# Shaping a nanobody against MLP328

A tryptophan, the largest side chain at the site, lies in a patch of strands and helix on the target, MLP-like protein 328 (MLP328) from Arabidopsis thaliana.

Target sequence: MATSGTYVTEVPLKGSAEKHYKRWRSENHLFPDAIGHHIQGVTIHDGEWDSHGAIKIWNYTCDGKPEVFKERREIDDENMAVTFRGLEGHVMEQLKVYDVIFQFIQKSPDDIICKITMIWEKQNDDMPEPSNYMKFVKSLAADMDDHVLKA

Starting nanobody: AVQLQASGGGFVQPGGSLRLSCAASGFTFSDYAMGWFRQAPGKEREFVSAISWSGDSTYYADSVKGRFTISRDNSKNTVYLQMNSLRAEDTATYYCAADEYITYSSPKEYDYWGQGTQVTVSS

Predicted starting complex, target first:
């Protein structure tokens, strides 16, 4: 079995790539109100809501289990991409590398794609691959779609 | 019933080319990511290439990058693997796989599999 790998998906969304990107880049405090069945809280550990290199803590429910995740984000405004680099949390008990990249790409005036790339490495060969987390983050992007301002 | 029918394998000399095809039925092909995996005798099944459901993104194992090209034709429900500059280490049974929306680098995550087609590279 593979001890490291990459998962990718493309989530079709509506509206503006810039507005969707801003939500993920800078407005994570809005996630609990928008998609509270997935995300119960987001707090700043270090930096600002919109800072490259900020550290944020997420409280979420994945497969019916409440979990916590601490990440440092990297912001790439040129490509409208934000990377969450895993630092601590339940997922880091399974993985020693867990990086998730959300990139927003305008396809037409009202149609965008959120390309989600997950780069991972297991703590050891006995740990499961993180496909459940990939399905989870895909659902976050899909469910956030209705809560981003459109036209 | 879901079927993935891989074909196009054969015997080829080093440096040669083959084109594999995988015809799919029993699901909405345009909703599925497609992957190619291979297995040599005595080895585990390994990732070769994958293409996203939209066709906009393609992925390759380092060992085949620059030599192999994945593509899809949604009007024919078919994914292809063009294999150029073949080497002896490419000898394996090649399998196509499908999963709804997500490309995985691991074979265990794919829901549907074809029966495979043999590629043998030998002088």
């Amino acid at each position: 079995m593979a001890t490291s790998g990459t998962y990718v998906t493309e989530v079709p969304l509506k509206g503006s790539a810039e507005k969707h990107y801003k939500r993920w880049r800078s407005e994570n405090h809005l996630f609990p109100d928008a998609i509270g069945h997935h995300i119960q809280g987001v707090t700043i550990h270090d930096g600002e809501w919109d800072s490259h290199g900020a550290i944020k803590i997420w409280n979420y429910t994945c497969d019916g289990k409440p979990e916590v995740f601490k990440e440092r984000r990297e912001i790439d405004d040129e490509n409208m991409a934000v990377t969450f680099r895993g630092l601590e949390g339940h997922v880091m008990e399974q993985l020693k590398v867990y990086d998730v990249i959300f990139q927003f790409i305008q396809k037409s005036p009202d149609d965008i794609i959120c390309k989600i790339t997950m780069i991972w490495e297991k703590q050891n060969d006995d740990m499961p691959e993180p496909s459940n987390y990939m399905k989870f983050v895909k659902s976050l992007a899909a469910d956030m779609d209705d809560h981003v301002l459109k036209a | 019933a879901v079927q993935l029918q891989a074909s196009g394998g054969g015997f080829v000399q080093p440096g040669g080319s083959l084109r594999l095809s995988c015809a799919a039925s029993g699901f909405t092909f345009s909703d599925y990511a497609m992957g190619w995996f291979r297995q040599a005798p005595g080895k585990e099944r390994e990732f070769v290439s994958a293409i996203s459901w939209s066709g906009d993104s393609t992925y390759y194992a380092d060992s085949v990058k620059g030599r192999f090209t994945i593509s899809r034709d949604n009007s024919k429900n078919t994914v292809y693997l063009q294999m150029n500059s073949l080497r002896a280490e490419d000898t394996a049974t090649y399998y196509c796989a499908a999963d709804e929306y997500i490309t995985y680098s691991s074979p265990k995550e794919y829901d549907y599999w074809g029966q495979g087609t043999q590629v043998t590279v030998s002088s």

All structures and binding outcomes here are computed predictions, not measurements. Numbering runs sequentially along each chain and follows no antibody scheme. Each variant modifies the working design, the best so far.

## 1. Positions 101 and 106

Problem: The starting nanobody has no reliable pose, so its contacts are unknown. What comes of swapping tyrosine 101 to leucine and serine 106 to threonine in its CDR3 loop?

Solution: Predicted binding is reduced, and the starting design stays. The pose remains uncertain, leaving no contacts to explain the loss.

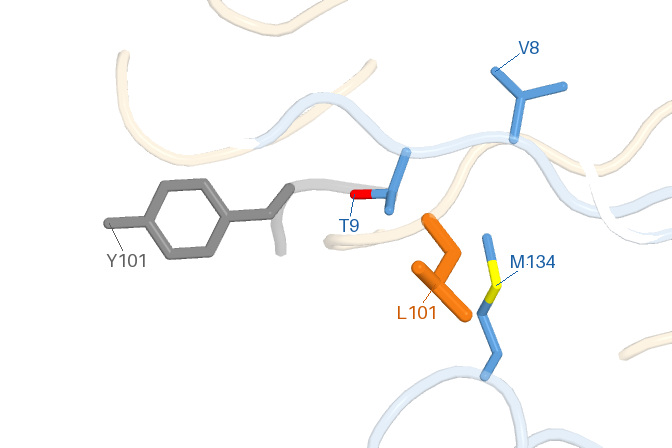
Tyrosine 101 to leucine, with the old side chain gray, the new one orange, and target Val8, Thr9 and Met134 blue. Each close-up shows one of several predicted models, with close polar atoms joined by dashes; the text counts only contacts that most of the models share.

## 2. Positions 105 and 106

Problem: With contacts still unknown, what about serine 105 to glycine and serine 106 to threonine?

Solution: Predicted binding is essentially unchanged. No dependable pose emerges, and neither swap is kept.

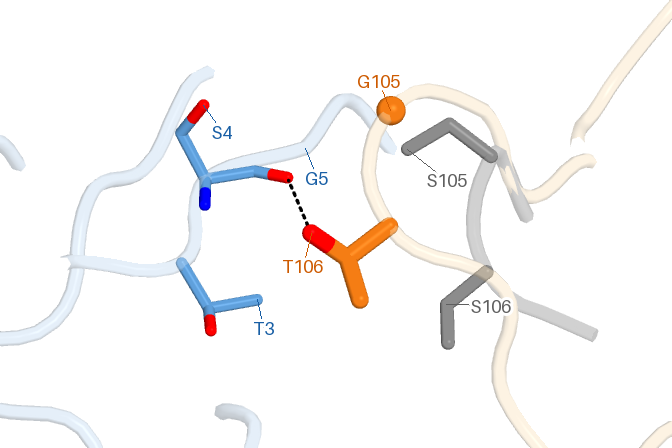
Serine 105 to glycine and serine 106 to threonine, near target Thr3, Ser4 and Gly5.

## 3. Positions 101, 105 and 106

Problem: From the same start, what about tyrosine 101 to tryptophan, serine 105 to aspartate and serine 106 to threonine?

Solution: Predicted affinity rises, and this becomes the working design. A clear pose appears, with Trp101 against target strand residues Tyr7 and Thr9 and helix residues Ser131, Met134, Lys135 and Lys138. Asp105 touches target Gly5 and hydrogen-bonds to Thr6, while Thr106 bonds to the target's Ser4 backbone. The broad indole ring plausibly anchors the loop between strand and helix, though the three swaps share the credit.

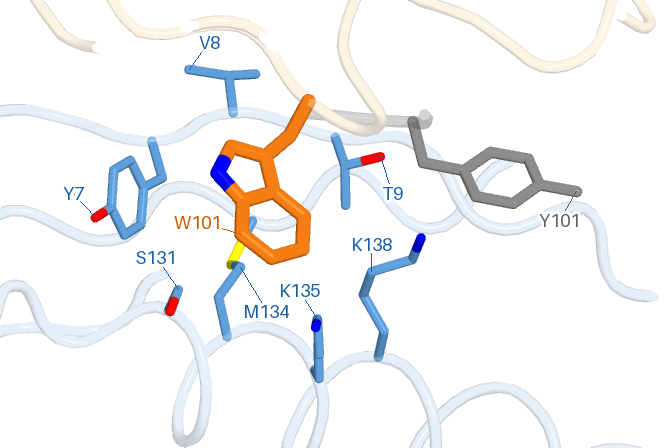
Tyrosine 101 to tryptophan, among target Tyr7, Thr9, Ser131, Met134, Lys135 and Lys138.

## 4. Positions 103 and 105

Problem: In CDR3, Thr103 rests on target Tyr7, and Asp105 contacts target Gly5 and Thr6. How do threonine 103 to arginine and aspartate 105 to serine fare?

Solution: There is a slight predicted gain, and both carry forward. Arg103 still touches Tyr7 and forms a salt bridge with target Glu129, which binder Thr106 now also meets. Ser105 only grazes the target, and binder Tyr104 leaves target Val8. The new contacts may narrowly outweigh those lost.

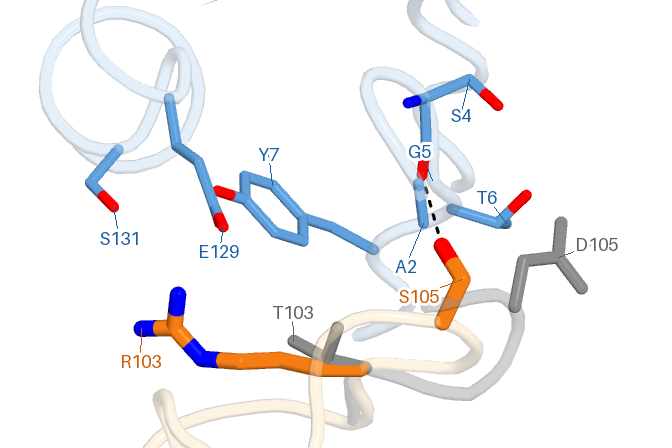
Threonine 103 to arginine and aspartate 105 to serine, near target Gly5, Thr6, Tyr7 and Glu129.

## 5. Positions 103 and 109

Problem: Binder Arg103 touches target Tyr7 and pairs with Glu129, while CDR3's Glu109 lies against that same glutamate. What follows from arginine 103 to threonine and glutamate 109 to glutamine?

Solution: Predicted binding is improved, and both swaps stay. Thr103 keeps the Tyr7 contact, Gln109 merely brushes Glu129, and the salt bridge and Thr106's contact there disappear. Glutamine resembles glutamate without the charge, so relief of repulsion is a likely contributor.

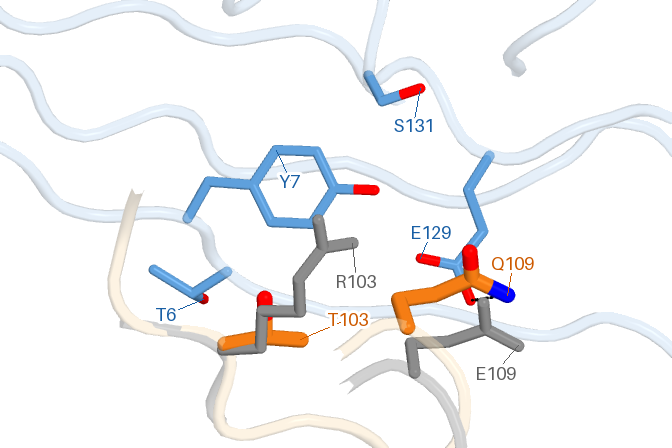
Arginine 103 to threonine and glutamate 109 to glutamine, near target Tyr7 and Glu129.

## 6. Positions 31 and 109

Problem: Asp31 in CDR1 has no lasting contact, and Gln109 skims target Glu129. What do aspartate 31 to tyrosine and glutamine 109 to glutamate do?

Solution: The pair is expected to hurt and is dropped. Neither new residue holds a contact, so the cause is unclear, although restored negative charge could act at a distance.

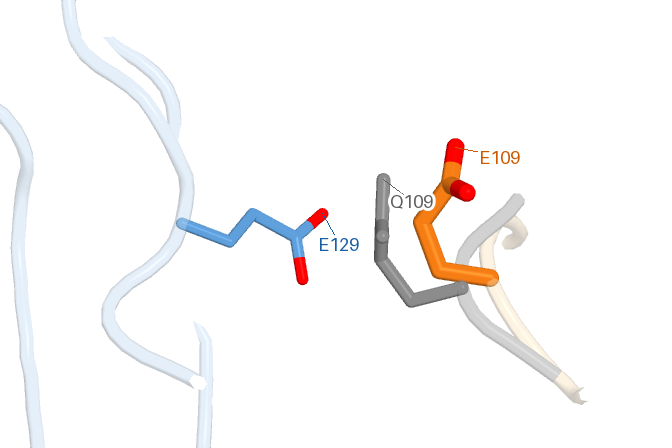
Glutamine 109 to glutamate, with target Glu129.

## 7. Positions 57, 101 and 109

Problem: Ser57 in CDR2 hydrogen-bonds to target Glu10, Trp101 spans strand and helix, and Gln109 brushes target Glu129. What about serine 57 to aspartate, tryptophan 101 to tyrosine and glutamine 109 to glutamate?

Solution: Predicted affinity falls sharply, and the working design stands. The nanobody can no longer be placed reliably. A smaller ring and new acids near target glutamates could each contribute.

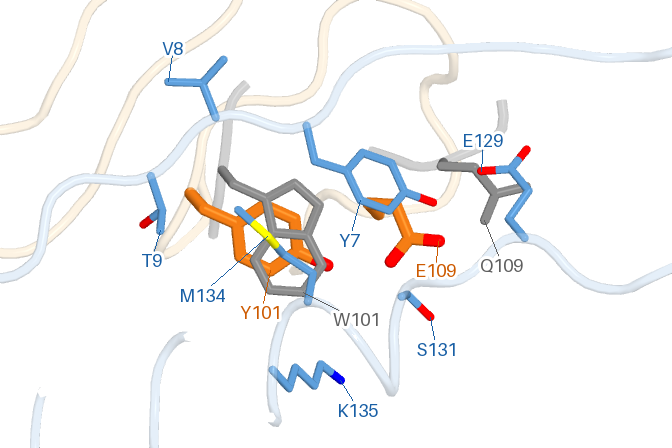
Tryptophan 101 to tyrosine and glutamine 109 to glutamate, with target Tyr7, Glu129, Met134 and Lys135.

## 8. Positions 59 and 109

Problem: CDR2's Tyr59 lies on target Val8 and hydrogen-bonds to Lys115, while Gln109 grazes target Glu129. How do tyrosine 59 to tryptophan and glutamine 109 to glutamate fare?

Solution: The predicted loss is large, and both are discarded. No trustworthy pose remains. Variant 6 keeps its pose with Glu109, which suggests that tryptophan fits poorly at 59.

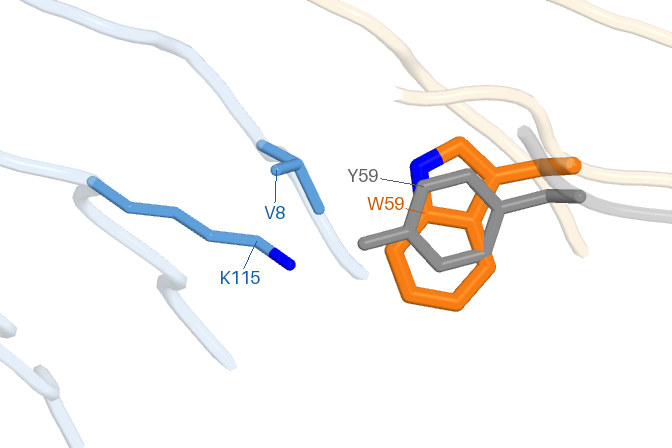
Tyrosine 59 to tryptophan, with target Val8 and Lys115.

## 9. Positions 57 and 104

Problem: Ser57 bonds to target Glu10, and CDR3's Tyr104 lies against target Thr6, their backbones hydrogen-bonded. What comes of serine 57 to threonine and tyrosine 104 to leucine?

Solution: Predicted affinity rises greatly, giving a new working design. Both positions keep their contacts, while binder Tyr59 loses its bond to Lys115 and Trp101 leaves Thr9. The contacts do not explain the gain; perhaps branched threonine or the smaller leucine settles its loop better.

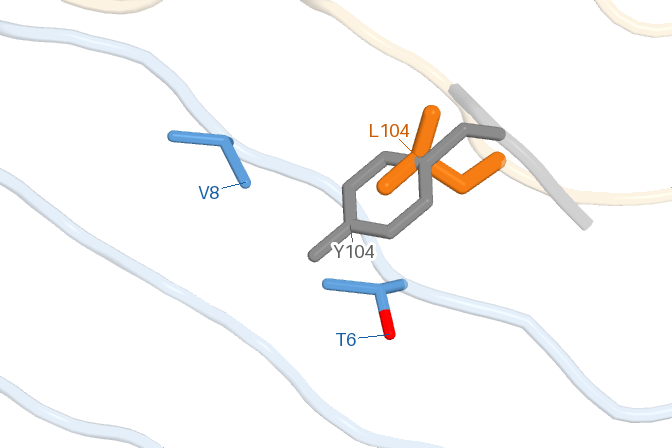
Tyrosine 104 to leucine, beside target Thr6 and Val8.

## 10. Position 103

Problem: Thr103 sits against target Tyr7. What does threonine 103 to arginine do alone?

Solution: The predicted effect is negative, so threonine stays. Arg103 retains Tyr7, forms a salt bridge with target Glu129 and hydrogen-bonds to Ser131, and binder Ser105 and Thr106 gain contacts too. Immobilizing a long side chain and stripping its water may cost more than these return. Variant 4's slight gain may therefore reflect its other swap or its different background, which includes Glu109.

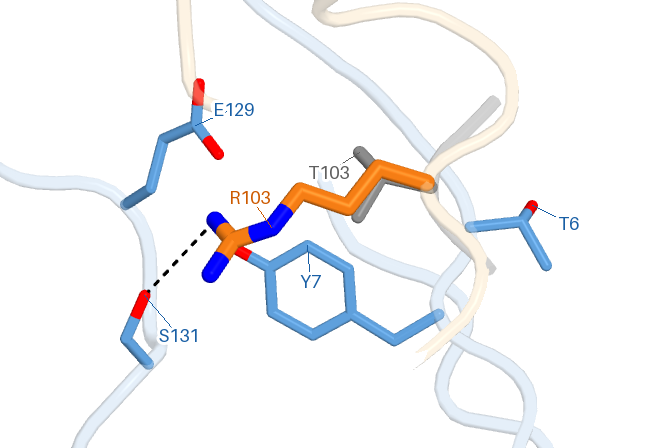
Threonine 103 to arginine, near target Tyr7, Glu129 and Ser131.

## 11. Positions 57, 104 and 109

Problem: Thr57 bonds to target Glu10, Leu104 pairs with target Thr6, and Gln109 now has no stable partner. What about threonine 57 to serine, leucine 104 to tryptophan and glutamine 109 to glutamate?

Solution: Predicted binding is greatly reduced, and none is kept. Ser57 still bonds to Glu10, and Glu109 stays unengaged. Trp104 touches target Thr6 and Val8 but loses its backbone bond; binder Thr103 bonds to the Thr6 backbone instead, and Ile102 stops packing against Val8. The bulky ring may distort the strand pairing, though its effect is not isolated.

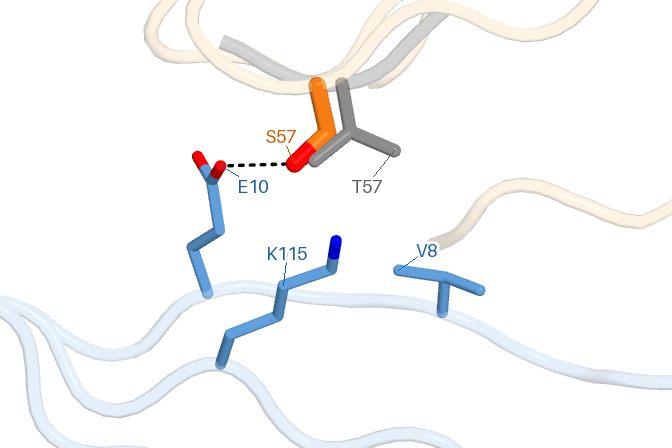
Threonine 57 to serine, with target Val8, Glu10 and Lys115.

## 12. Positions 30, 106 and 108

Problem: Ser30 in CDR1 and Lys108 in CDR3 lack persistent contacts, and Thr106 skims target Thr3. What follows from serine 30 to aspartate, threonine 106 to serine and lysine 108 to aspartate?

Solution: The trio brings a predicted loss and is set aside. Ser106 meets target Met1, which Asp108 grazes. Binder Ser105 and Gln109 reach target Glu129, while Ile102 loses its packing against Val8. That shift or the added negative charge might be responsible.

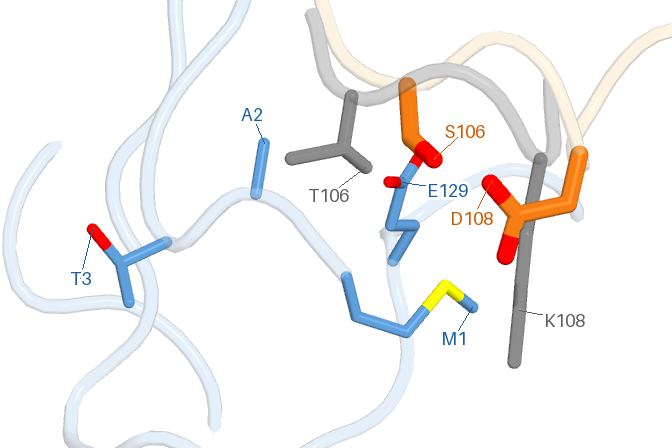
Threonine 106 to serine and lysine 108 to aspartate, with target Met1, Thr3 and Glu129.

## 13. Position 101

Problem: Trp101 nestles among target Tyr7, Ser131, Met134, Lys135 and Lys138. How does tryptophan 101 to aspartate fare beside those lysines?

Solution: Predicted affinity falls steeply, so tryptophan remains. Asp101 hydrogen-bonds to target Thr9, and both it and binder Glu100 form salt bridges with Lys138. These apparently cannot replace the ring's broad packing, and Ile102 also loosens from Val8.

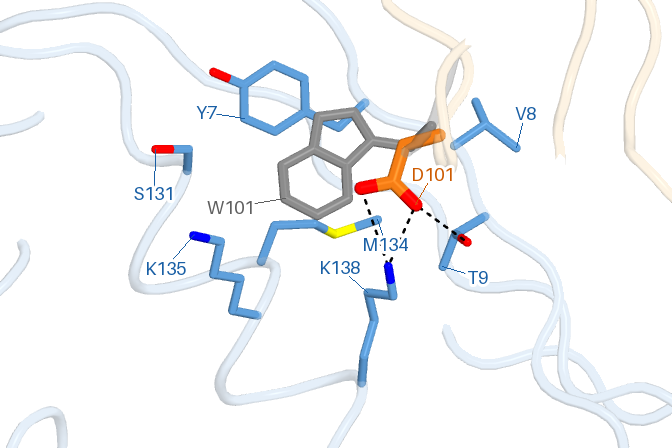
Tryptophan 101 to aspartate, among target Tyr7, Thr9, Met134 and Lys138.

## 14. Positions 104 and 105

Problem: Leu104 pairs with target Thr6, and Ser105 now rests on target Trp120. What do leucine 104 to phenylalanine and serine 105 to glycine do?

Solution: They are expected to hurt, and neither is adopted. Phe104 preserves the Thr6 contacts, but Gly105 leaves Trp120 and only brushes target Ser4, although binder Thr106 gains a backbone bond there. Lost packing, glycine's flexibility or the larger ring could each matter.

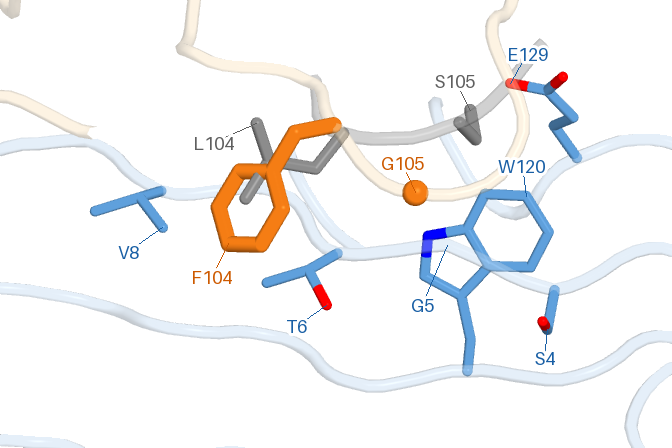
Leucine 104 to phenylalanine and serine 105 to glycine, near target Ser4, Thr6 and Trp120.

## What this target wants

Variant 9 is the best overall, with far better predicted binding than the start. It carries serine 57 to threonine, tyrosine 101 to tryptophan, tyrosine 104 to leucine, serine 106 to threonine and glutamate 109 to glutamine.

Final sequence: AVQLQASGGGFVQPGGSLRLSCAASGFTFSDYAMGWFRQAPGKEREFVSAISWSGDTTYYADSVKGRFTISRDNSKNTVYLQMNSLRAEDTATYYCAADEWITLSTPKQYDYWGQGTQVTVSS

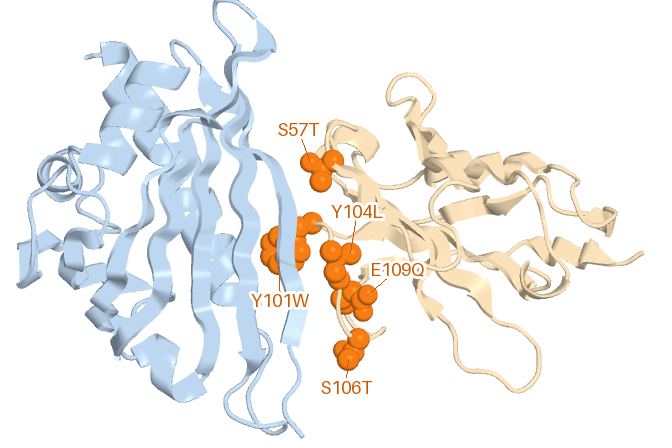
The final complex, with the target pale blue, the binder pale orange and side chains that differ from the start as orange spheres.

The predictions favor a CDR3 that pairs with the target's first strand, through backbone bonds from Ile102 to Val8 and Leu104 to Thr6, and sets tryptophan 101 between target Tyr7 and the helix. Around it they favor modest side chains: threonine at 103 on Tyr7 and, judging from combined swaps, leucine at 104, serine at 105 on Trp120 and neutral glutamine at 109.

In the modelled CDR2, the hydroxyl-bearing Ser52, Ser54 and Thr57 hydrogen-bond to target Glu10. Binder Trp53 covers target Glu10 and Pro12, Asp56 pairs with target Lys107, and Tyr59 rests on target Val8.

The predictions argue most directly against giving up Trp101 or Thr103 for a salt bridge. With less certainty, because the swaps come in groups, they also disfavor acids at 57 and 109, aromatic rings at 104 and tryptophan at 59.